Substitutions in a nanobody modelled against HycH

The target is HycH, a formate hydrogenlyase maturation protein from Eggerthellaceae, and the sequence used may be just one domain of it. The site is formed by two helical stretches and the loop between them, with hydrophobic side chains lying among polar and charged ones. All structures here are computer models, and the effects on binding are predictions drawn from them, not measurements.

Target sequence: MGKKVVFYRLTAKFVDSAVDIPEEVSNIMYYTLSVGHHTGVADCLSPCLSCSMDTYCSIVSHIDSQEARYKLEGIMRFGEIQIDKVHVPALAKALKKELQSLYLRKTSKLYAAEITWLTQFLDLLEEVRTQTAMYMMGRLTDEQ

Starting nanobody: EVQLVESGGGLVQAGGSLRLSCVASGIILSLHGMAWYRQPPGNERDWVATIVHDLKIIADSVKGRFTVSRDNAKNTLYLQMNSLEPEDTATYYCWDINLKIWGQGTLVTVSS

The two are predicted to dock like this:
Amino acid sequence: MGKKVVFYRLTAKFVDSAVDIPEEVSNIMYYTLSVGHHTGVADCLSPCLSCSMDTYCSIVSHIDSQEARYKLEGIMRFGEIQIDKVHVPALAKALKKELQSLYLRKTSKLYAAEITWLTQFLDLLEEVRTQTAMYMMGRLTDEQ
Amino acid sequence: EVQLVESGGGLVQAGGSLRLSCVASGIILSLHGMAWYRQPPGNERDWVATIVHDLKIIADSVKGRFTVSRDNAKNTLYLQMNSLEPEDTATYYCWDINLKIWGQGTLVTVSS
């Protein structure tokens, strides 16, 4: 059974546009989005990066930082994680170190999928750092 | 359509310098991870350098002699090659890590 890890780009649009999302649904929307059901609010997710579970586990197993590794292991432990600005410094530092290690040990050809994912995830972490109200949600899902 | 076009190659004497350029079209180069590879005559492509945001990684074989950079205003990736040796003779390629596409290459020949 193919499992994938998918990250979604979200914007925290609160308060200034109450007409857009009924207040009673806003908390349910975030929870419902994490389980992947098609409800009236579930289609707000914007997928931005995916990889196989094997690739994700390979990346996470080589992270040196306990803080960064623990955060990303949340996919395996809980099926979902949220990444916002507070998480970016530790994650970016750890994943840059892993990327550098893959190249300097001359393993970049063997780990081509991991390198592509790391490069793209670092781009997304920079978006979270710089774009007002942006965050990400990562989720374990079935391959379609 | 996305294209990567390398230039700046040529014949240079050992000890000399060259700067290679890779001009991108169809993408914003600064938003992508980029790399330089080289293919010596009769050999496989070897990794030379990678740039991802502020992270620059240079292969040990050319560390101290080569540097990688980019000019976001010109949408151009650079490889500065100093203290060139005959062993640096190769076709040099730029590579977009995100899209997995190659440029067409530029030939560098280093003579004794």

Numbering runs sequentially along each chain, without an antibody scheme. At the start, the nanobody's CDR2 lies across the target's Lys96 to Leu104 and Thr119 to Glu126, while CDR3 meets Thr116, Thr119, Gln120 and Asp123. From the framework, Trp47 rests on target Tyr103 and Glu44 pairs with target Lys109. Each mutant is built on, and compared with, the best design so far, which I call the template.

We begin with V52H in CDR2, where the valine packs against target Leu99 and Thr119. The variant is predicted to engage the target far less strongly than the template, and it is dropped. No reliable binding mode emerges, perhaps because a larger, polar ring suits this partly hydrophobic spot poorly.

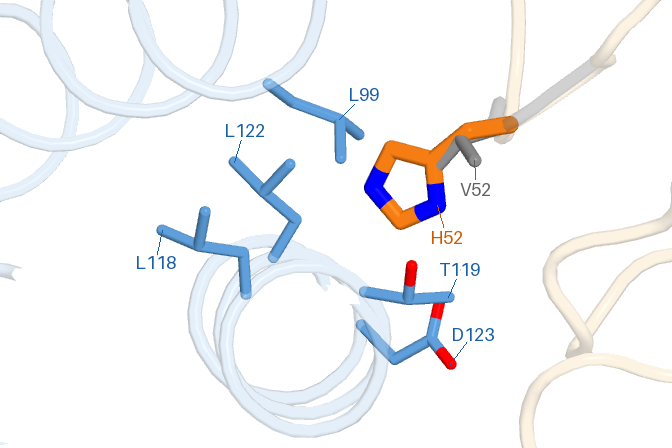
V52H laid onto the template's pose near target Leu99, Thr119 and Leu122, with the old side chain gray, the new one orange and target residues blue. These views use one predicted model apiece and draw its polar contacts as dashes; the discussion ignores those that don't recur across predictions.

L31K+L55F changes a CDR1 leucine that only grazes target Asp123 and a CDR2 leucine that lies against target Lys96. The modelled interaction is greatly weakened. The nanobody finds no convincing placement, and we cannot tell whether the added charge or the aromatic bulk is responsible.

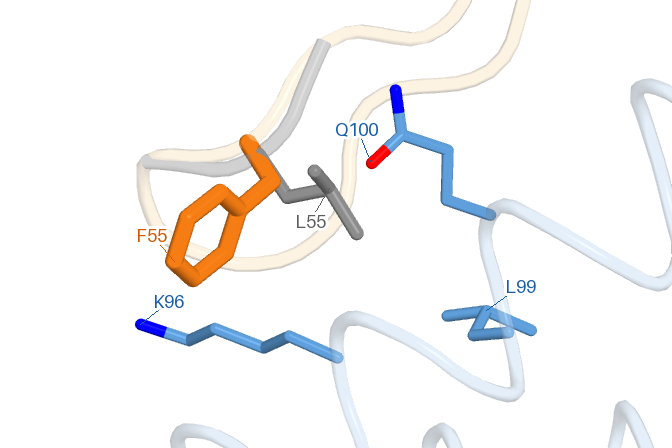
L55F laid onto the template's pose beside target Lys96, Leu99 and Gln100.

G33S adds a side chain in CDR1, where the glycine makes only glancing contact with target Thr119. The substitution sharply reduces predicted affinity. The serine hydrogen-bonds to target Asp123, but the nanobody's Val52, His53 and Lys100 lose their packing on Leu99, Leu122 and Thr116, respectively. Even a small side chain here seems to disturb how the loops sit.

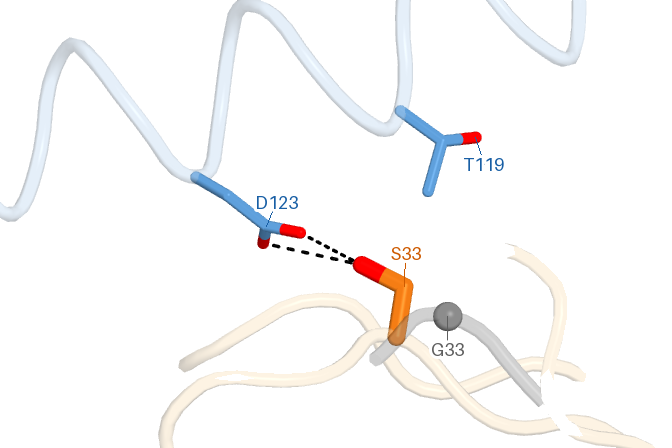
G33S with target Thr119 and Asp123.

I97V+N98S trims two CDR3 residues. Ile97 packs on target Thr119, while Asn98 lies against Gln120 and hydrogen-bonds to Asp123. This variant is predicted to engage the target more strongly, and it becomes the template. Val97 and Ser98 keep those contacts, and backbone hydrogen bonds appear from Ser98 to target Gln120 and from nanobody Gly33 to target Asp123, although some packing by the nanobody's Val52 and His53 is lost. Shorter side chains may let the backbone approach the helix, but neither substitution can be credited alone.

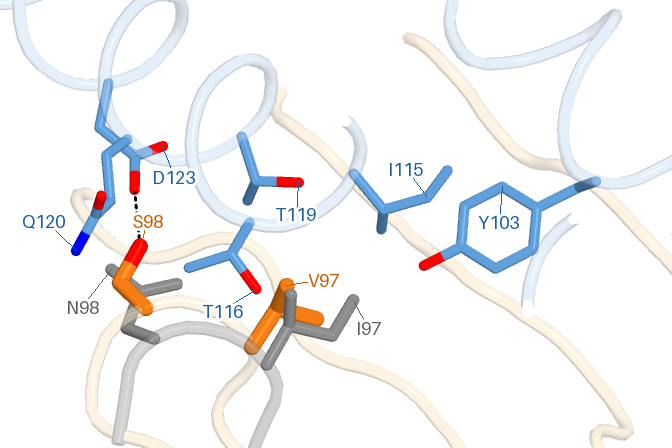
I97V+N98S among target Thr116, Thr119, Gln120 and Asp123.

H53Y replaces the CDR2 histidine that hydrogen-bonds to target Asp123 and the backbone of Leu122, and also leans on Glu126. The computed interaction is much weakened, and no dependable pose is found. Tyrosine is longer and probably cannot reproduce the hydrogen bonds of the compact imidazole.

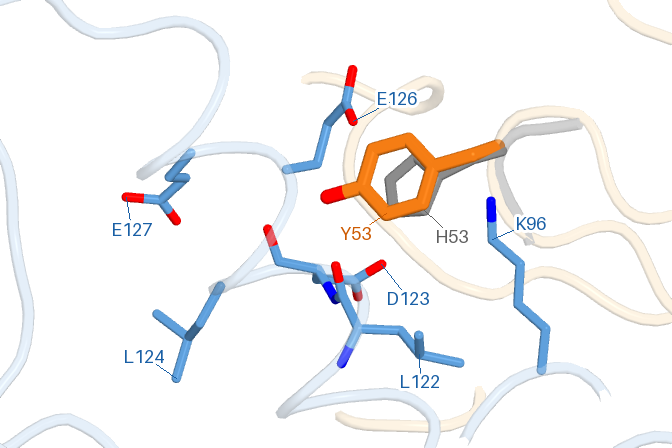
H53Y laid onto the template's pose near target Leu122, Asp123 and Glu126.

In T50Y+I57L, both positions face target Tyr103. Nanobody Thr50 hydrogen-bonds to it and packs against it, while Ile57 touches it along with Leu99, Gln100 and Leu104. The pair reduces predicted affinity. The nanobody docks differently, with Tyr50 against target Met53, Cys57 and the backbone of Asp54, and Leu57 against target Met53 and Met76. The original fit around Tyr103 presumably no longer works, though the two effects cannot be separated.

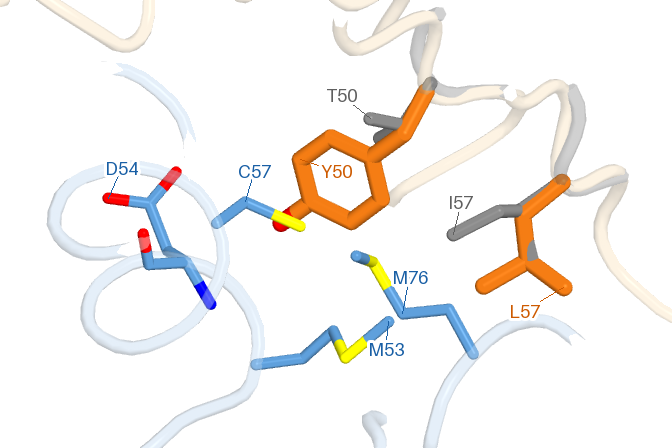
T50Y+I57L with the template laid onto the new pose, near target Met53, Asp54, Cys57 and Met76.

G33T returns to the CDR1 glycine, whose backbone now hydrogen-bonds to target Asp123. The variant is expected to engage the target far less strongly than the template. Yet the threonine keeps that bond, adds a side-chain bond to Asp123 and packs on Thr119, so the contacts do not explain the loss. Taken with the serine, it suggests that glycine's small size or backbone freedom matters more than extra bonds.

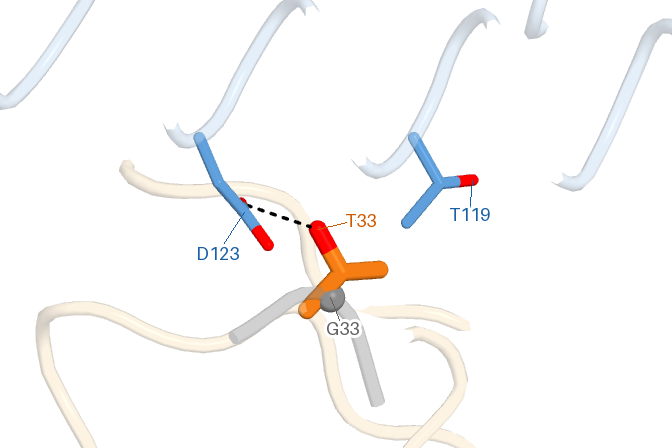
G33T with target Thr119 and Asp123.

K100Q alters the CDR3 lysine that rests on target Thr116. The predicted interaction is strengthened, and the substitution joins the template. The glutamine keeps the packing and adds a hydrogen bond to Thr116. A neutral amide is plausibly a better partner for this uncharged hydroxyl than a long, charged side chain.

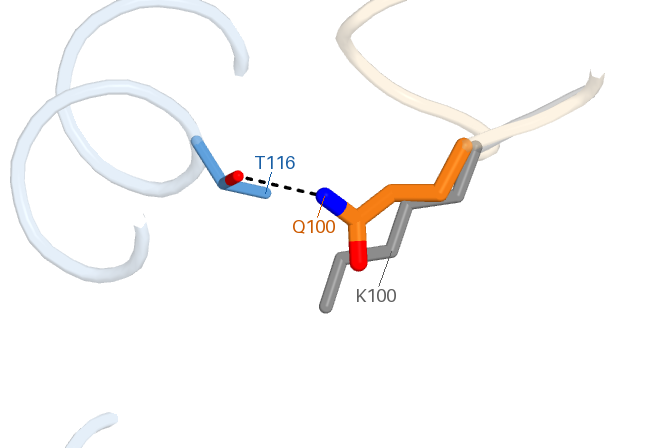
K100Q beside target Thr116.

L55V shortens the CDR2 leucine lying against target Lys96. The substitution greatly reduces predicted affinity. The valine still touches Lys96 and also meets target Gln100, so no lost contact accounts for the result. Leucine's reach may cover the aliphatic part of the lysine better.

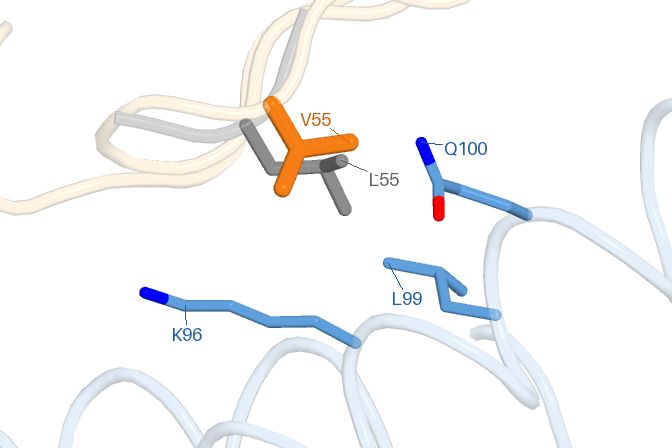
L55V with target Lys96, Leu99 and Gln100.

D54W+V97I replaces the CDR2 aspartate that forms a salt bridge with target Lys96, and restores isoleucine where Val97 packs on target Thr119. This variant is predicted to bind far less strongly than the template, and it has no trustworthy pose. Since the starting design accommodates Ile97, trading the salt bridge for a bulky indole is the likelier cause, but it is not tested alone.

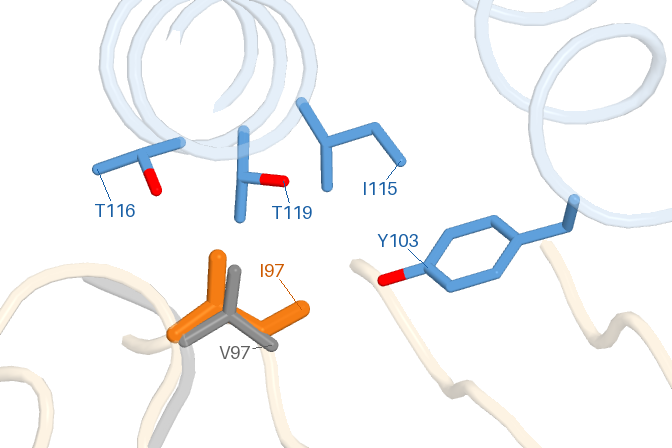
V97I laid onto the template's pose near target Tyr103, Ile115, Thr116 and Thr119.

I58F enlarges a CDR2 residue that just brushes target Leu104. The modelled interaction is essentially preserved, and the template keeps its isoleucine. The phenylalanine stays equally peripheral. Nanobody Val52 gains packing on target Leu99, and His53 on target Lys96, without a clear benefit.

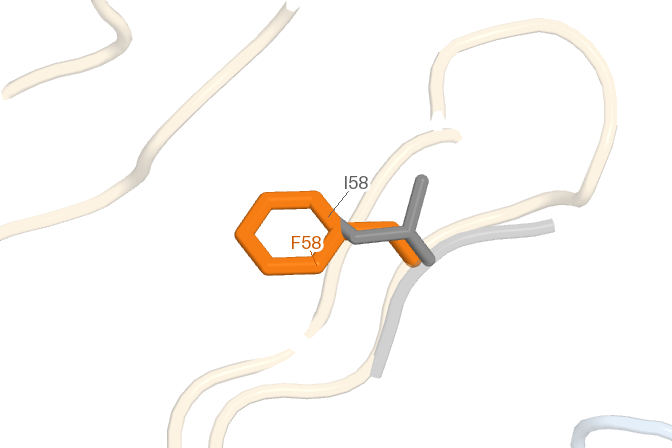
I58F, with no target residue close enough to be drawn.

L31S puts a small polar residue in place of the CDR1 leucine at the fringe of target Asp123. The substitution is about neutral for predicted affinity and is not carried forward. Serine makes the same marginal contact, so the leucine's bulk appears to contribute little.

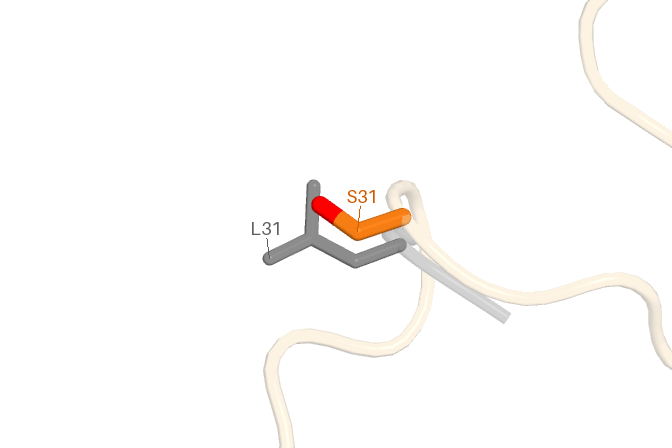
L31S, with no target residue near enough to show.

I57M changes the CDR2 isoleucine nestled among target Leu99, Gln100, Tyr103 and Leu104. The variant is predicted to engage the target much less strongly than the template. Methionine keeps the other contacts but loses Leu104. Isoleucine's stiff, branched shape probably fills this patch better than a flexible chain, which is consistent with the earlier mutant carrying leucine here.

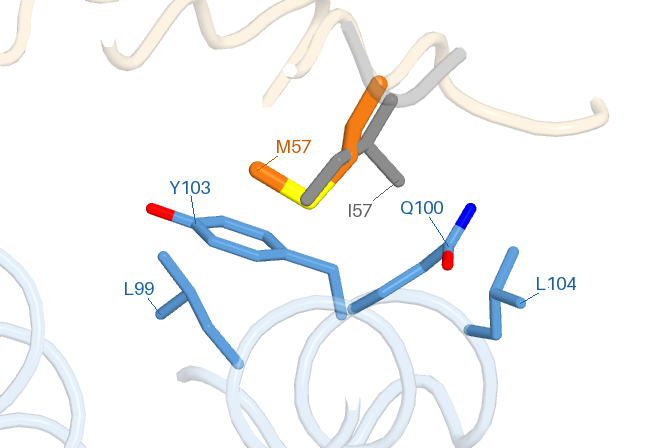
I57M among target Leu99, Gln100, Tyr103 and Leu104.

H53K+S98N changes two hydrogen-bond partners of target Asp123. His53 also contacts Glu126 and the Leu122 backbone, and Ser98 bonds through its backbone to Gln120. The computed interaction is severely weakened, with no well-defined pose. Asn98 is accommodated in the starting design, so suspicion falls on the lysine, though it is not isolated. Positive charge near these acidic residues may be no substitute for histidine's geometry.

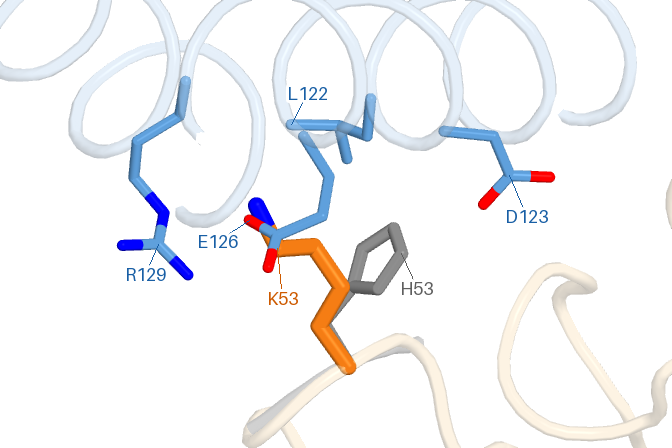
H53K laid onto the template's pose near target Leu122, Asp123, Glu126 and Arg129.

S98R places a long, basic side chain at the CDR3 serine that bonds to target Gln120 and Asp123. The substitution reduces predicted affinity. The backbone bond to Gln120 survives, and nanobody Val52 regains target Thr119, but the bond to Asp123 disappears and the arginine comes close to target Arg9. The lost bond and the repulsion between like charges are the likely costs.

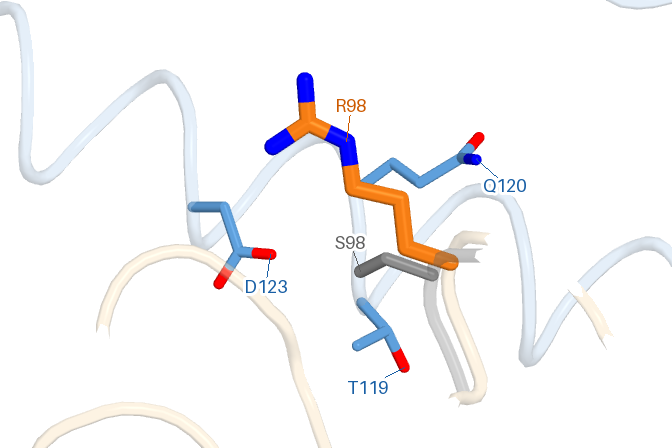
S98R with target Thr119, Gln120 and Asp123.

L99G removes the side chain of the nanobody's own Leu99, a CDR3 residue with no consistent target contact. The variant is predicted to engage the target more strongly and becomes the template. Glycine makes no steady contact either, so any effect is presumably indirect, perhaps through backbone freedom that helps the neighbouring Ser98 and Gln100 settle.

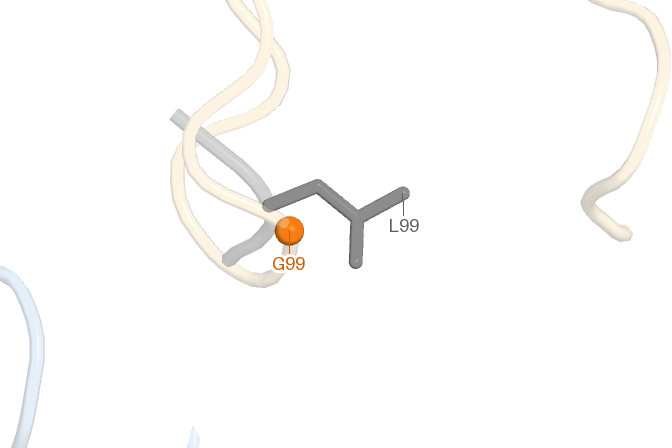
L99G, with no target residue close enough to be drawn.

The best design overall carries I97V+N98S+L99G+K100Q, all in CDR3. It is predicted to bind far better than the starting nanobody, and its interface is modelled with confidence.

Final nanobody: EVQLVESGGGLVQAGGSLRLSCVASGIILSLHGMAWYRQPPGNERDWVATIVHDLKIIADSVKGRFTVSRDNAKNTLYLQMNSLEPEDTATYYCWDVSGQIWGQGTLVTVSS

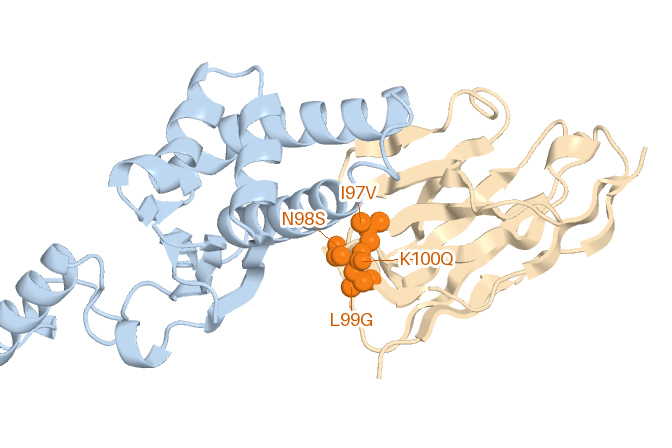
The final complex, with the target pale blue, the nanobody pale orange and the side chains that differ from the start as orange spheres.

The predictions favor a CDR2 that keeps its original fit. On the nanobody, that means Thr50 hydrogen-bonded to target Tyr103 with framework Trp47 alongside, a compact hydrophobic Val52 against target Leu99 and Leu122, and a branched Ile57 against target Gln100, Tyr103 and Leu104. Target Lys96 is well served by an acid at position 54 and leucine at 55. Target Asp123 is a polar anchor shared by Ser98 and His53, and the histidine also reaches the Leu122 backbone and Glu126.

In CDR3, the models prefer small or neutral residues: valine at 97 against target Thr119 together with serine at 98, glycine at 99, and glutamine at 100 bonded to target Thr116. Peripheral positions 31 and 58 tolerate serine and phenylalanine, respectively. The predictions argue against adding a side chain at Gly33, even one that gains a hydrogen bond, against larger rings at 52 and 53, against valine at 55 or methionine at 57, and against arginine at 98, where it approaches target Arg9.